The target is a TfoX N-terminal domain-containing protein from unclassified Armatimonadota.

Target sequence, possibly a single domain: MPNDKAQIEAWMAQMNAHTPVRTRAMFGGHGFYAGDIFFALADDNHLYFKVDDSNRADFESHGMEPFVPWPGAAPMGYYPLPTAILNDPEELGVWMDAAIAVAEANKKPARPRKKKA

Starting antibody Fv, with heavy (HC) and light (LC) chains each numbered sequentially: VH: EVKLEESGGGLVQPGGSMKLSCVASGFDFSSAVMNWVRQSPEKGLEWVAEIESKSHDYGTHYAESVKGRFTISRDDSKSSVYLQMNNLRPEDTGIYYCTRSIMLVLVYWGQGTLVTVSA VL: DIVLTQSPASLAVSLGQRATISCRASESVVNPIGDALNWFQQKPGQPPKLLIYSASNRNSGVPARFSGSGSGTDFSLNIHPMEEDDIAMYFCQQSGDHPWTFGGGTKLEIK

Predicted structure:
């Protein structure tokens, strides 16, 4: 039984309890969208939320560090979601709303794509 | 240290078949997305095929020019990725690189193996 | 397919001067993470080596004299100051949409 799929399904269930979320295979992992807003990703069984200066302190206060995709790569604007937040439905909703707002504020204007990424 | 070692290239006649292998070390292979990229003087660099990790059901993607003729596969227990090439054409001639992509970037490359398709 | 057009095809630059290589995409190479335009260096007998990813990020071990810029469809690789070790082929590559495609390459030489 692939535990990675079960983990994705569990995260989806937890997040959908707050707001509609869809997932899509990408990047060798999964991307997560609220509507057309890409606000989170999963890689190697870790869930990351979009972060900028507005919500970084929340993640840092839980000892989280930015995602570095390979040794020596630049840190990305995604941080691991703390387990304590994931397991608290009210807090998860608050942190989801913040990540969605960050992602929406930073979304570049899109052109129609002939083929998905 | 990441290492990717290709093997299995050589001379083959048009219409023939060949299987390339790539052995990987220095990273968690089972979670990696692996690719084949080829290079020839006439066509330059061309992405050929991709195979996703187990968590994505080993999904595969192919360049249109090889679809139906080439099959990418992997064996996580051997940290290996393969490219089965059937019905080879002279246009398939080139150096074939095994690569690992991370976040859609072709980060790590092997040294390549030469495939020559000629009568 | 997204077509990447590099210019110039060949470039000769004096030591210590600036080399600028252009890459233009037929469509936006933006994906959900950002500008998915990468730069590779290739010396004879070697595989391509990643220099720049996501338009402007230097990979580990790449000297600061290499810089990338641009967004959307127009991108540049800048090498300043030019050194003898920089004689190579340079390729742009996009991972904004499948199939992933490469530019035709730019041969960089010392003037």
């Amino acid at each position: 039984m692939p535990n990675d799929k079960a983990q994705i399904e569990a995260w989806m269930a937890q997040m959908n309890a707050h707001t509609p979320v869809r997932t899509r295979a990408m990047f060798g992992g999964h991307g997560f969208y609220a509507g057309d807003i890409f606000f989170a990703l999963a890689d190697d069984n870790h869930l990351y939320f979009k972060v900028d200066d507005s919500n970084r302190a929340d993640f840092e206060s839980h000892g989280m560090e930015p995602f570095v995709p390979w040794p020596g790569a630049a840190p990305m604007g995604y941080y691991p979601l703390p387990t304590a937040i994931l397991n608290d439905p009210e807090e998860l909703g608050v942190w989801m709303d913040a990540a969605i707002a960050v992602a929406e504020a930073n979304k570049k204007p899109a052109r129609p794509r002939k083929k998905k990424a | 240290e990441v290492k990717l070692e290709e093997s299995g290239g050589g001379l083959v006649q048009p219409g023939g078949s060949m299987k390339l292998s790539c052995v990987a070390s220095g990273f968690d292979f089972s979670s990696a997305v692996m690719n084949w990229v080829r290079q020839s003087p006439e066509k330059g660099l061309e992405w050929v095929a991709e195979i996703e990790s187990k968590s994505h059901d080993y999904g595969t993607h192919y360049a249109e020019s090889v679809k139906g003729r080439f099959t990418i596969s992997r064996d996580d227990s051997k940290s290996s990725v393969y490219l089965q090439m059937n019905n080879l054409r002279p246009e398939d001639t080139g150096i074939y690189y095994c690569t690992r992509s991370i976040m859609l970037v072709l980060v790590y490359w092997g040294q390549g193996t030469l495939v020559t398709v000629s009568a | 397919d997204i077509v990447l057009t590099q210019s110039p095809a060949s470039l000769a630059v004096s030591l210590g001067q600036r080399a600028t290589i252009s890459c233009r995409a037929s469509e936006s190479v933006v994906n959900p993470i950002g500008d998915a335009l990468n730069w590779f260096q290739q010396k004879p007998g070697q595989p391509p080596k990643l220099l720049i990813y996501s338009a402007s990020n230097r990979n580990s071990g790449v000297p600061a004299r290499f810089s990338g810029s641009g967004s959307g469809t127009d991108f540049s690789l800048n090498i300043h100051p030019m050194e003898e070790d920089d004689i190579a082929m340079y390729f742009c590559q996009q991972s904004g949409d499948h199939p992933w495609t490469f530019g035709g390459g730019t041969k960089l030489e010392i003037k």

All structures and binding outcomes here are predictions from modelled interfaces, and none has been measured.

The first round puts asparagine in place of HC His56, in CDR-H2, and the variant's predicted affinity comes out ahead of the starting design's. Histidine lies against target Ala25, Gly28, Gly29 and His30. The smaller amide keeps the Ala25 contact and a hydrogen bond to the Gly29 backbone, while HC Ser53 gains a bond to the target Gly28 backbone. This glycine-rich loop may favor small polar partners that can approach its main chain. The variant becomes the parent, the best design so far, on which the next round builds.

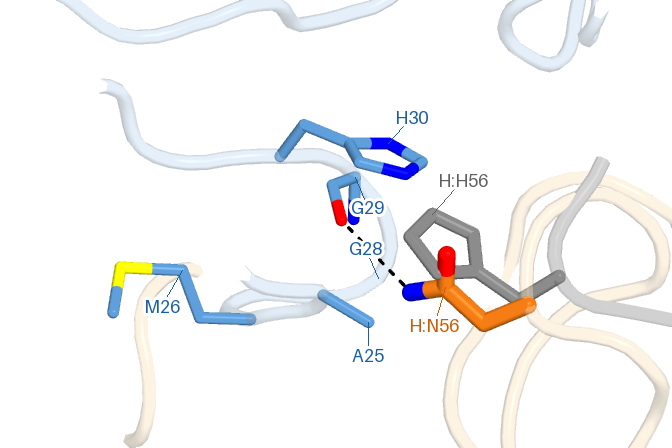
Asparagine in place of HC His56 beside target Ala25, Gly28, Gly29 and His30, with the old side chain gray, the new one orange and the target blue. Throughout, dashed lines are the polar contacts of just the one model drawn; the text counts only contacts that most of the models share.

The next round combines tryptophan in place of HC Asp57, leucine in place of HC Val105, glutamine in place of LC Val29 and phenylalanine in place of LC Tyr53. There is reason to expect that these make binding much weaker. In the parent, Asp57 forms a salt bridge with target Lys5, Val105 and Tyr53 rest on target Trp70, and Tyr53 also hydrogen-bonds to the target Ala74 backbone. Val29 has no lasting contact. The variant cannot be placed reliably on the target, so the cause is unresolved and the parent stays.

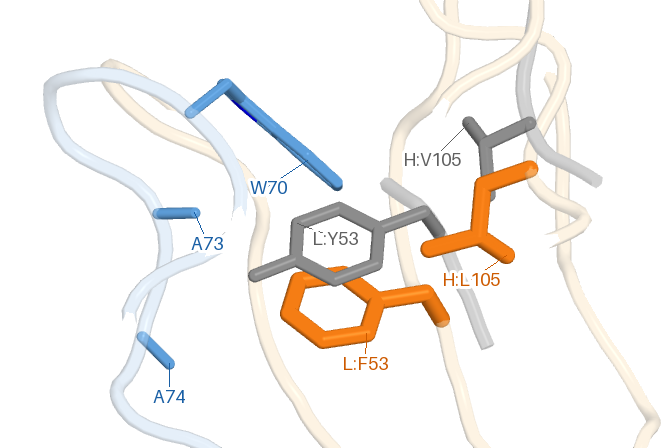
Phenylalanine in place of LC Tyr53 and leucine in place of HC Val105, with target Trp70, Ala73 and Ala74.

Phenylalanine in place of HC Met103, in CDR-H3, is a predicted setback. Methionine nestles among target Phe27, Phe67 and Met76. The ring reaches Leu41, Asp43 and Pro69 but leaves Met76, and LC Ile33 loses target Phe38 and Tyr78. A flexible chain probably fits this hydrophobic patch with less disturbance to its neighbors, and methionine is retained.

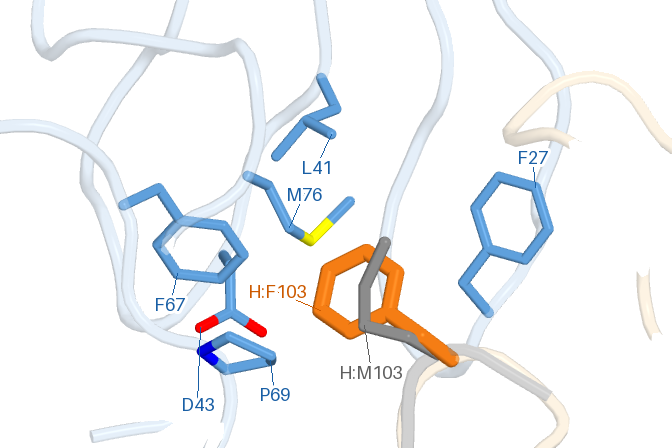
Phenylalanine in place of HC Met103 among target Phe27, Leu41, Asp43, Phe67, Pro69 and Met76.

After valine in place of HC Asp28, tyrosine in place of HC Val33, isoleucine in place of LC Tyr53 and tryptophan in place of LC Gly96, the binder is expected to show a large loss in affinity. The new tyrosine meets target Gly28, and the tryptophan meets Arg111 and Arg113. However, backbone hydrogen bonds disappear between HC 28 and target Met1, LC 53 and target Ala74, and HC Ser53 and Ser55 and target Gly28. These losses may outweigh the added packing, though no single replacement can be blamed. None is kept.

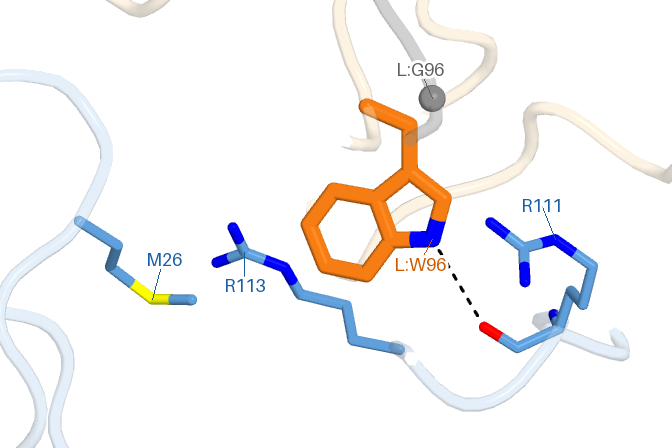
Tryptophan in place of LC Gly96 near target Met26, Arg111 and Arg113.

With glutamine in place of LC Asn59, in CDR-L2, predicted affinity comes out even with the parent's. Both amides hydrogen-bond to target Trp70, so the extra methylene appears to be tolerated. The parent is unchanged.

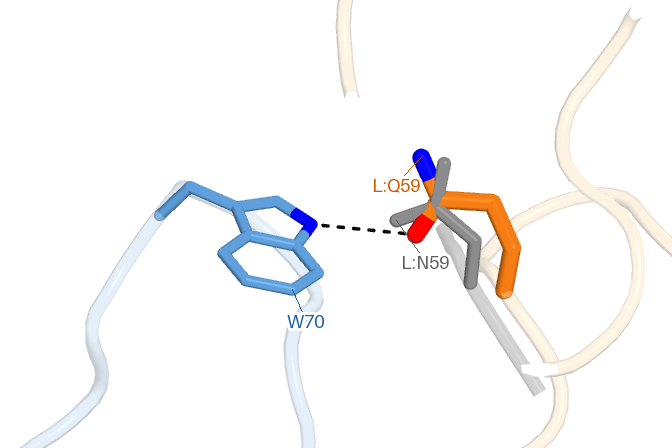
Glutamine in place of LC Asn59 beside target Trp70.

Glutamine in place of HC Glu52, in CDR-H2, is expected to make binding neither stronger nor weaker. Either residue only grazes target Gly28, which suggests that the charge matters little here. Glutamate stays.

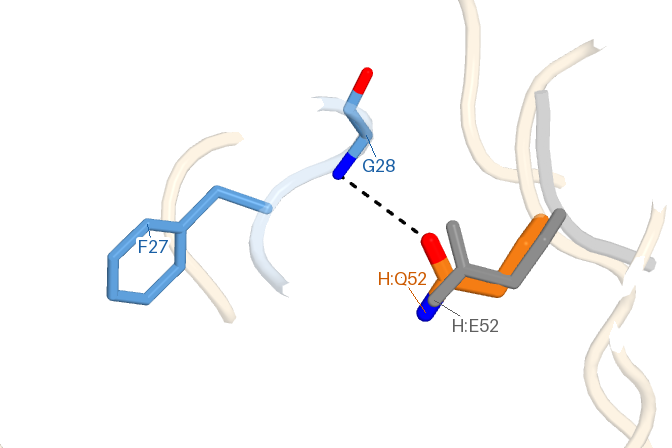
Glutamine in place of HC Glu52 near target Phe27 and Gly28.

Another round joins glutamate in place of LC Ser28, serine in place of both LC Val29 and LC Asp35, and lysine in place of LC Asn59. In sum, the prediction is a large setback. Position 28 gains a backbone hydrogen bond with target Arg111, and position 29 remains unengaged. The salt bridge from position 35 to target Lys108 is lost, as is the hydrogen bond from position 59 to target Trp70. Their separate costs are unknown, and the set is discarded.

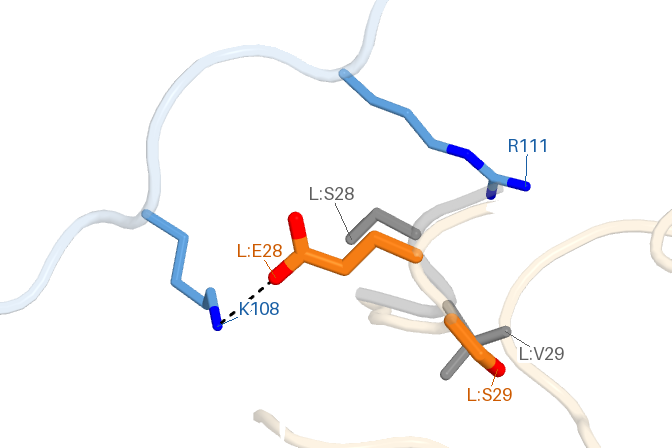
Glutamate in place of LC Ser28 and serine in place of LC Val29, near target Lys108 and Arg111.

After aspartate in place of HC Leu104, in CDR-H3, the binder is predicted to gain affinity over the parent. Both side chains lie against target Phe27. LC Asn31 now joins them, and HC Ser55 reaches target Asp4, while HC Ser53 lets go of target Gly28. A carboxylate is an unusual substitute for leucine beside an aromatic ring, and the contacts do not clearly explain the gain. This variant becomes the parent.

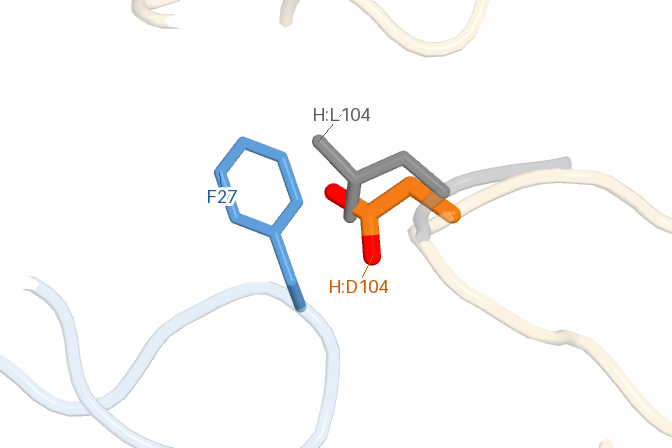
Aspartate in place of HC Leu104 beside target Phe27.

Glutamine in place of LC Asn59 is tried on this new parent, and modelled affinity comes out even. The hydrogen bond to target Trp70 again survives with either amide, and the replacement is not adopted.

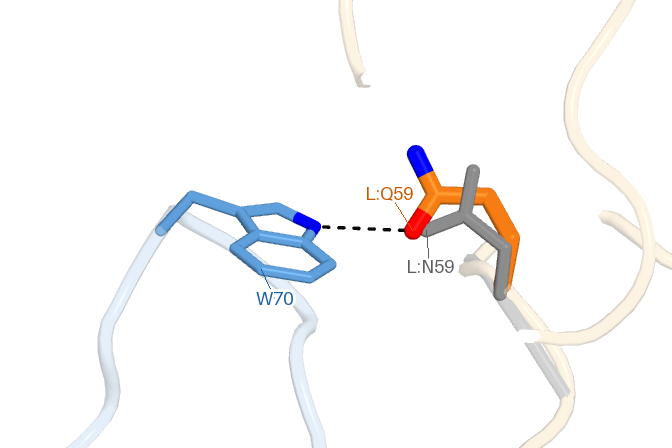
Glutamine in place of LC Asn59, with target Trp70.

The following round brings together arginine in place of HC Ser31, glutamine in place of both HC Glu52 and LC Asn59, and valine in place of LC Gly96. There is reason to expect stronger binding. Where serine had no stable partner, arginine forms salt bridges with target Asp4 and Asp44, and HC Asp28 no longer sits close to the like-charged Asp44. Valine packs against target Arg111, replacing glycine's backbone hydrogen bond, and LC Asp97 pairs with target Lys114. The glutamines keep their predecessors' contacts and were neutral alone, so positions 31 and 96 are the likelier contributors, although neither is isolated. The whole set passes into the new parent.

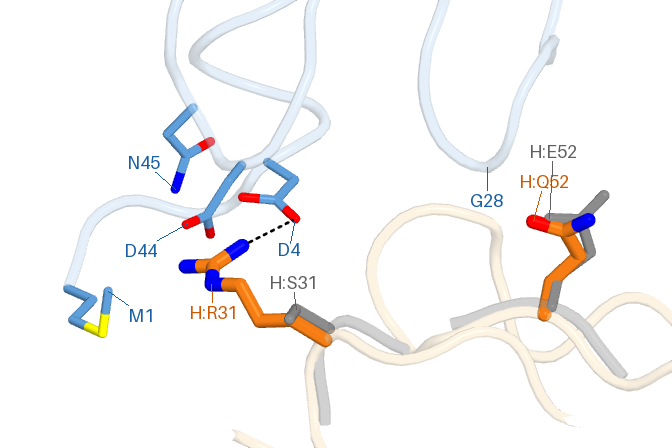
Arginine in place of HC Ser31 and glutamine in place of HC Glu52, near target Met1, Asp4, Gly28, Asp44 and Asn45.

Glutamine in place of LC Asp35, in CDR-L1, amounts to a neutral change in the prediction. The salt bridge to target Lys108 vanishes with nothing in its stead, implying that this pair contributes little. The parent stands.

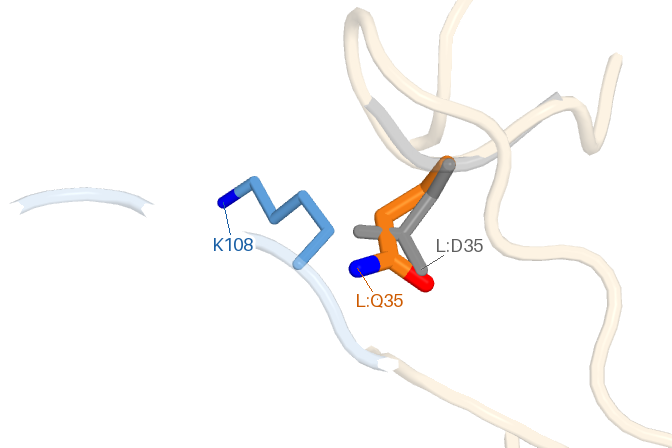
Glutamine in place of LC Asp35 near target Lys108.

With leucine in place of LC Val30, also in CDR-L1, the binder is expected to match the parent's affinity. Both hydrophobic side chains lean on target Lys108, and the larger finds no new partner. The bridge from LC Asp35 to that lysine lapses without evident cost. Valine remains.

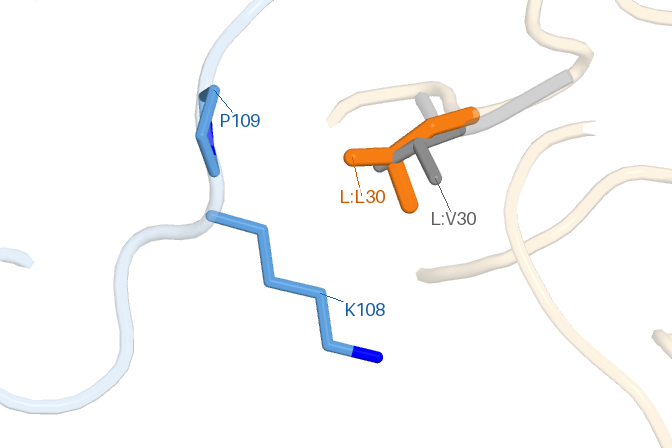
Leucine in place of LC Val30 beside target Lys108 and Pro109.

For tyrosine in place of HC Arg31, in CDR-H1, predicted affinity comes out level with the parent's. Tyrosine gives up the salt bridges to target Asp4 and Asp44, but packs against Met1, Pro2 and Asp44 and hydrogen-bonds to the Met1 backbone. These contacts apparently compensate, so a positive charge is not essential. Arginine is retained.

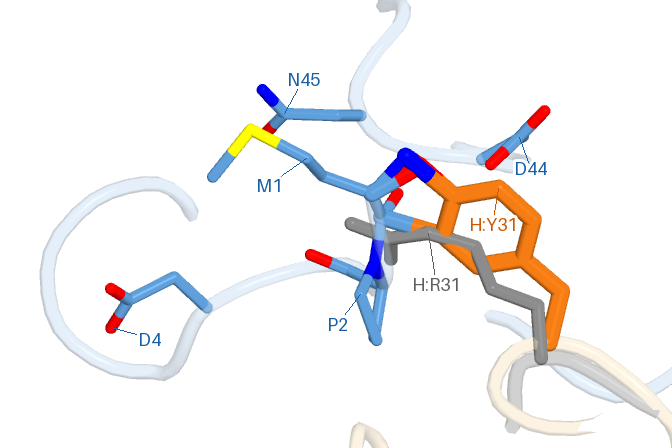
Tyrosine in place of HC Arg31 among target Met1, Pro2, Asp4, Asp44 and Asn45.

Leucine in place of LC Asp35 is expected to leave binding strength about the same. Like glutamine, it makes no persistent target contact, reinforcing the inference that the bridge to target Lys108 is dispensable. It is not carried forward.

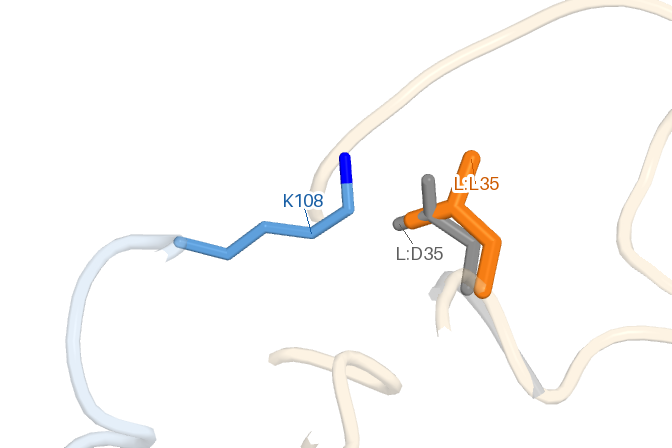
Leucine in place of LC Asp35 near target Lys108.

Leucine in place of LC Pro32, in CDR-L1, is a setback for predicted affinity. It keeps proline's contacts with target Met26 and Phe38 and adds Phe27, while LC Asp35 loses target Lys108. Since that bridge seems dispensable, the contacts leave the decline unexplained. Proline's ring may hold the loop in a useful shape, and it stays.

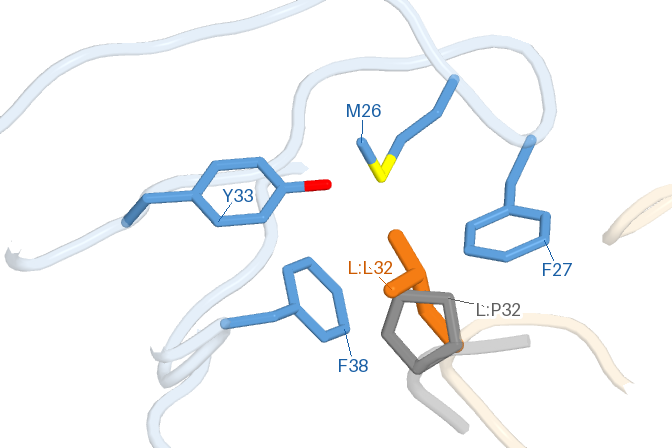
Leucine in place of LC Pro32 beside target Met26, Phe27, Tyr33 and Phe38.

The best design overall carries HC Arg31, Gln52, Asn56 and Asp104 with LC Gln59 and Val96. Its interface is modelled with confidence, and it is predicted to bind far better than the starting design.

Final sequence: VH: EVKLEESGGGLVQPGGSMKLSCVASGFDFSRAVMNWVRQSPEKGLEWVAEIQSKSNDYGTHYAESVKGRFTISRDDSKSSVYLQMNNLRPEDTGIYYCTRSIMDVLVYWGQGTLVTVSA VL: DIVLTQSPASLAVSLGQRATISCRASESVVNPIGDALNWFQQKPGQPPKLLIYSASNRQSGVPARFSGSGSGTDFSLNIHPMEEDDIAMYFCQQSVDHPWTFGGGTKLEIK

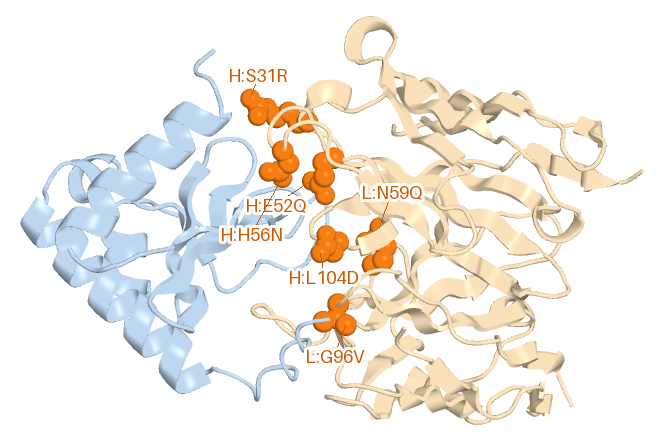
The final complex, with the target pale blue, the binder pale orange and side chains that differ from the start as orange spheres.

For this target, the predictions favor a closely fitted hydrophobic center. Flexible HC Met103, with LC Pro32 and Ile33, covers the target patch around Phe27, Phe38, Phe67 and Met76, where aspartate is preferred to leucine at HC 104. HC Ile102, Val105 and Val107 and the framework residue LC Tyr53 gather around target Trp70, to which either amide at LC 59 can hydrogen-bond. Around this center, the models favor asparagine at HC 56 against the backbone of target Gly28 and Gly29, and accept arginine or tyrosine at HC 31 near target Asp44. LC Glu27, Val96 and Asp97 engage the target's basic tail at Arg111 and Lys114, whereas LC 35 needs no charge.

The predictions argue against phenylalanine at HC 103 and leucine at LC 32, even though each touches more of the target. Replacing LC Tyr53 or putting lysine at LC 59 also calls for caution, although these changes appear only in combinations, whose large predicted losses cannot be assigned to one residue.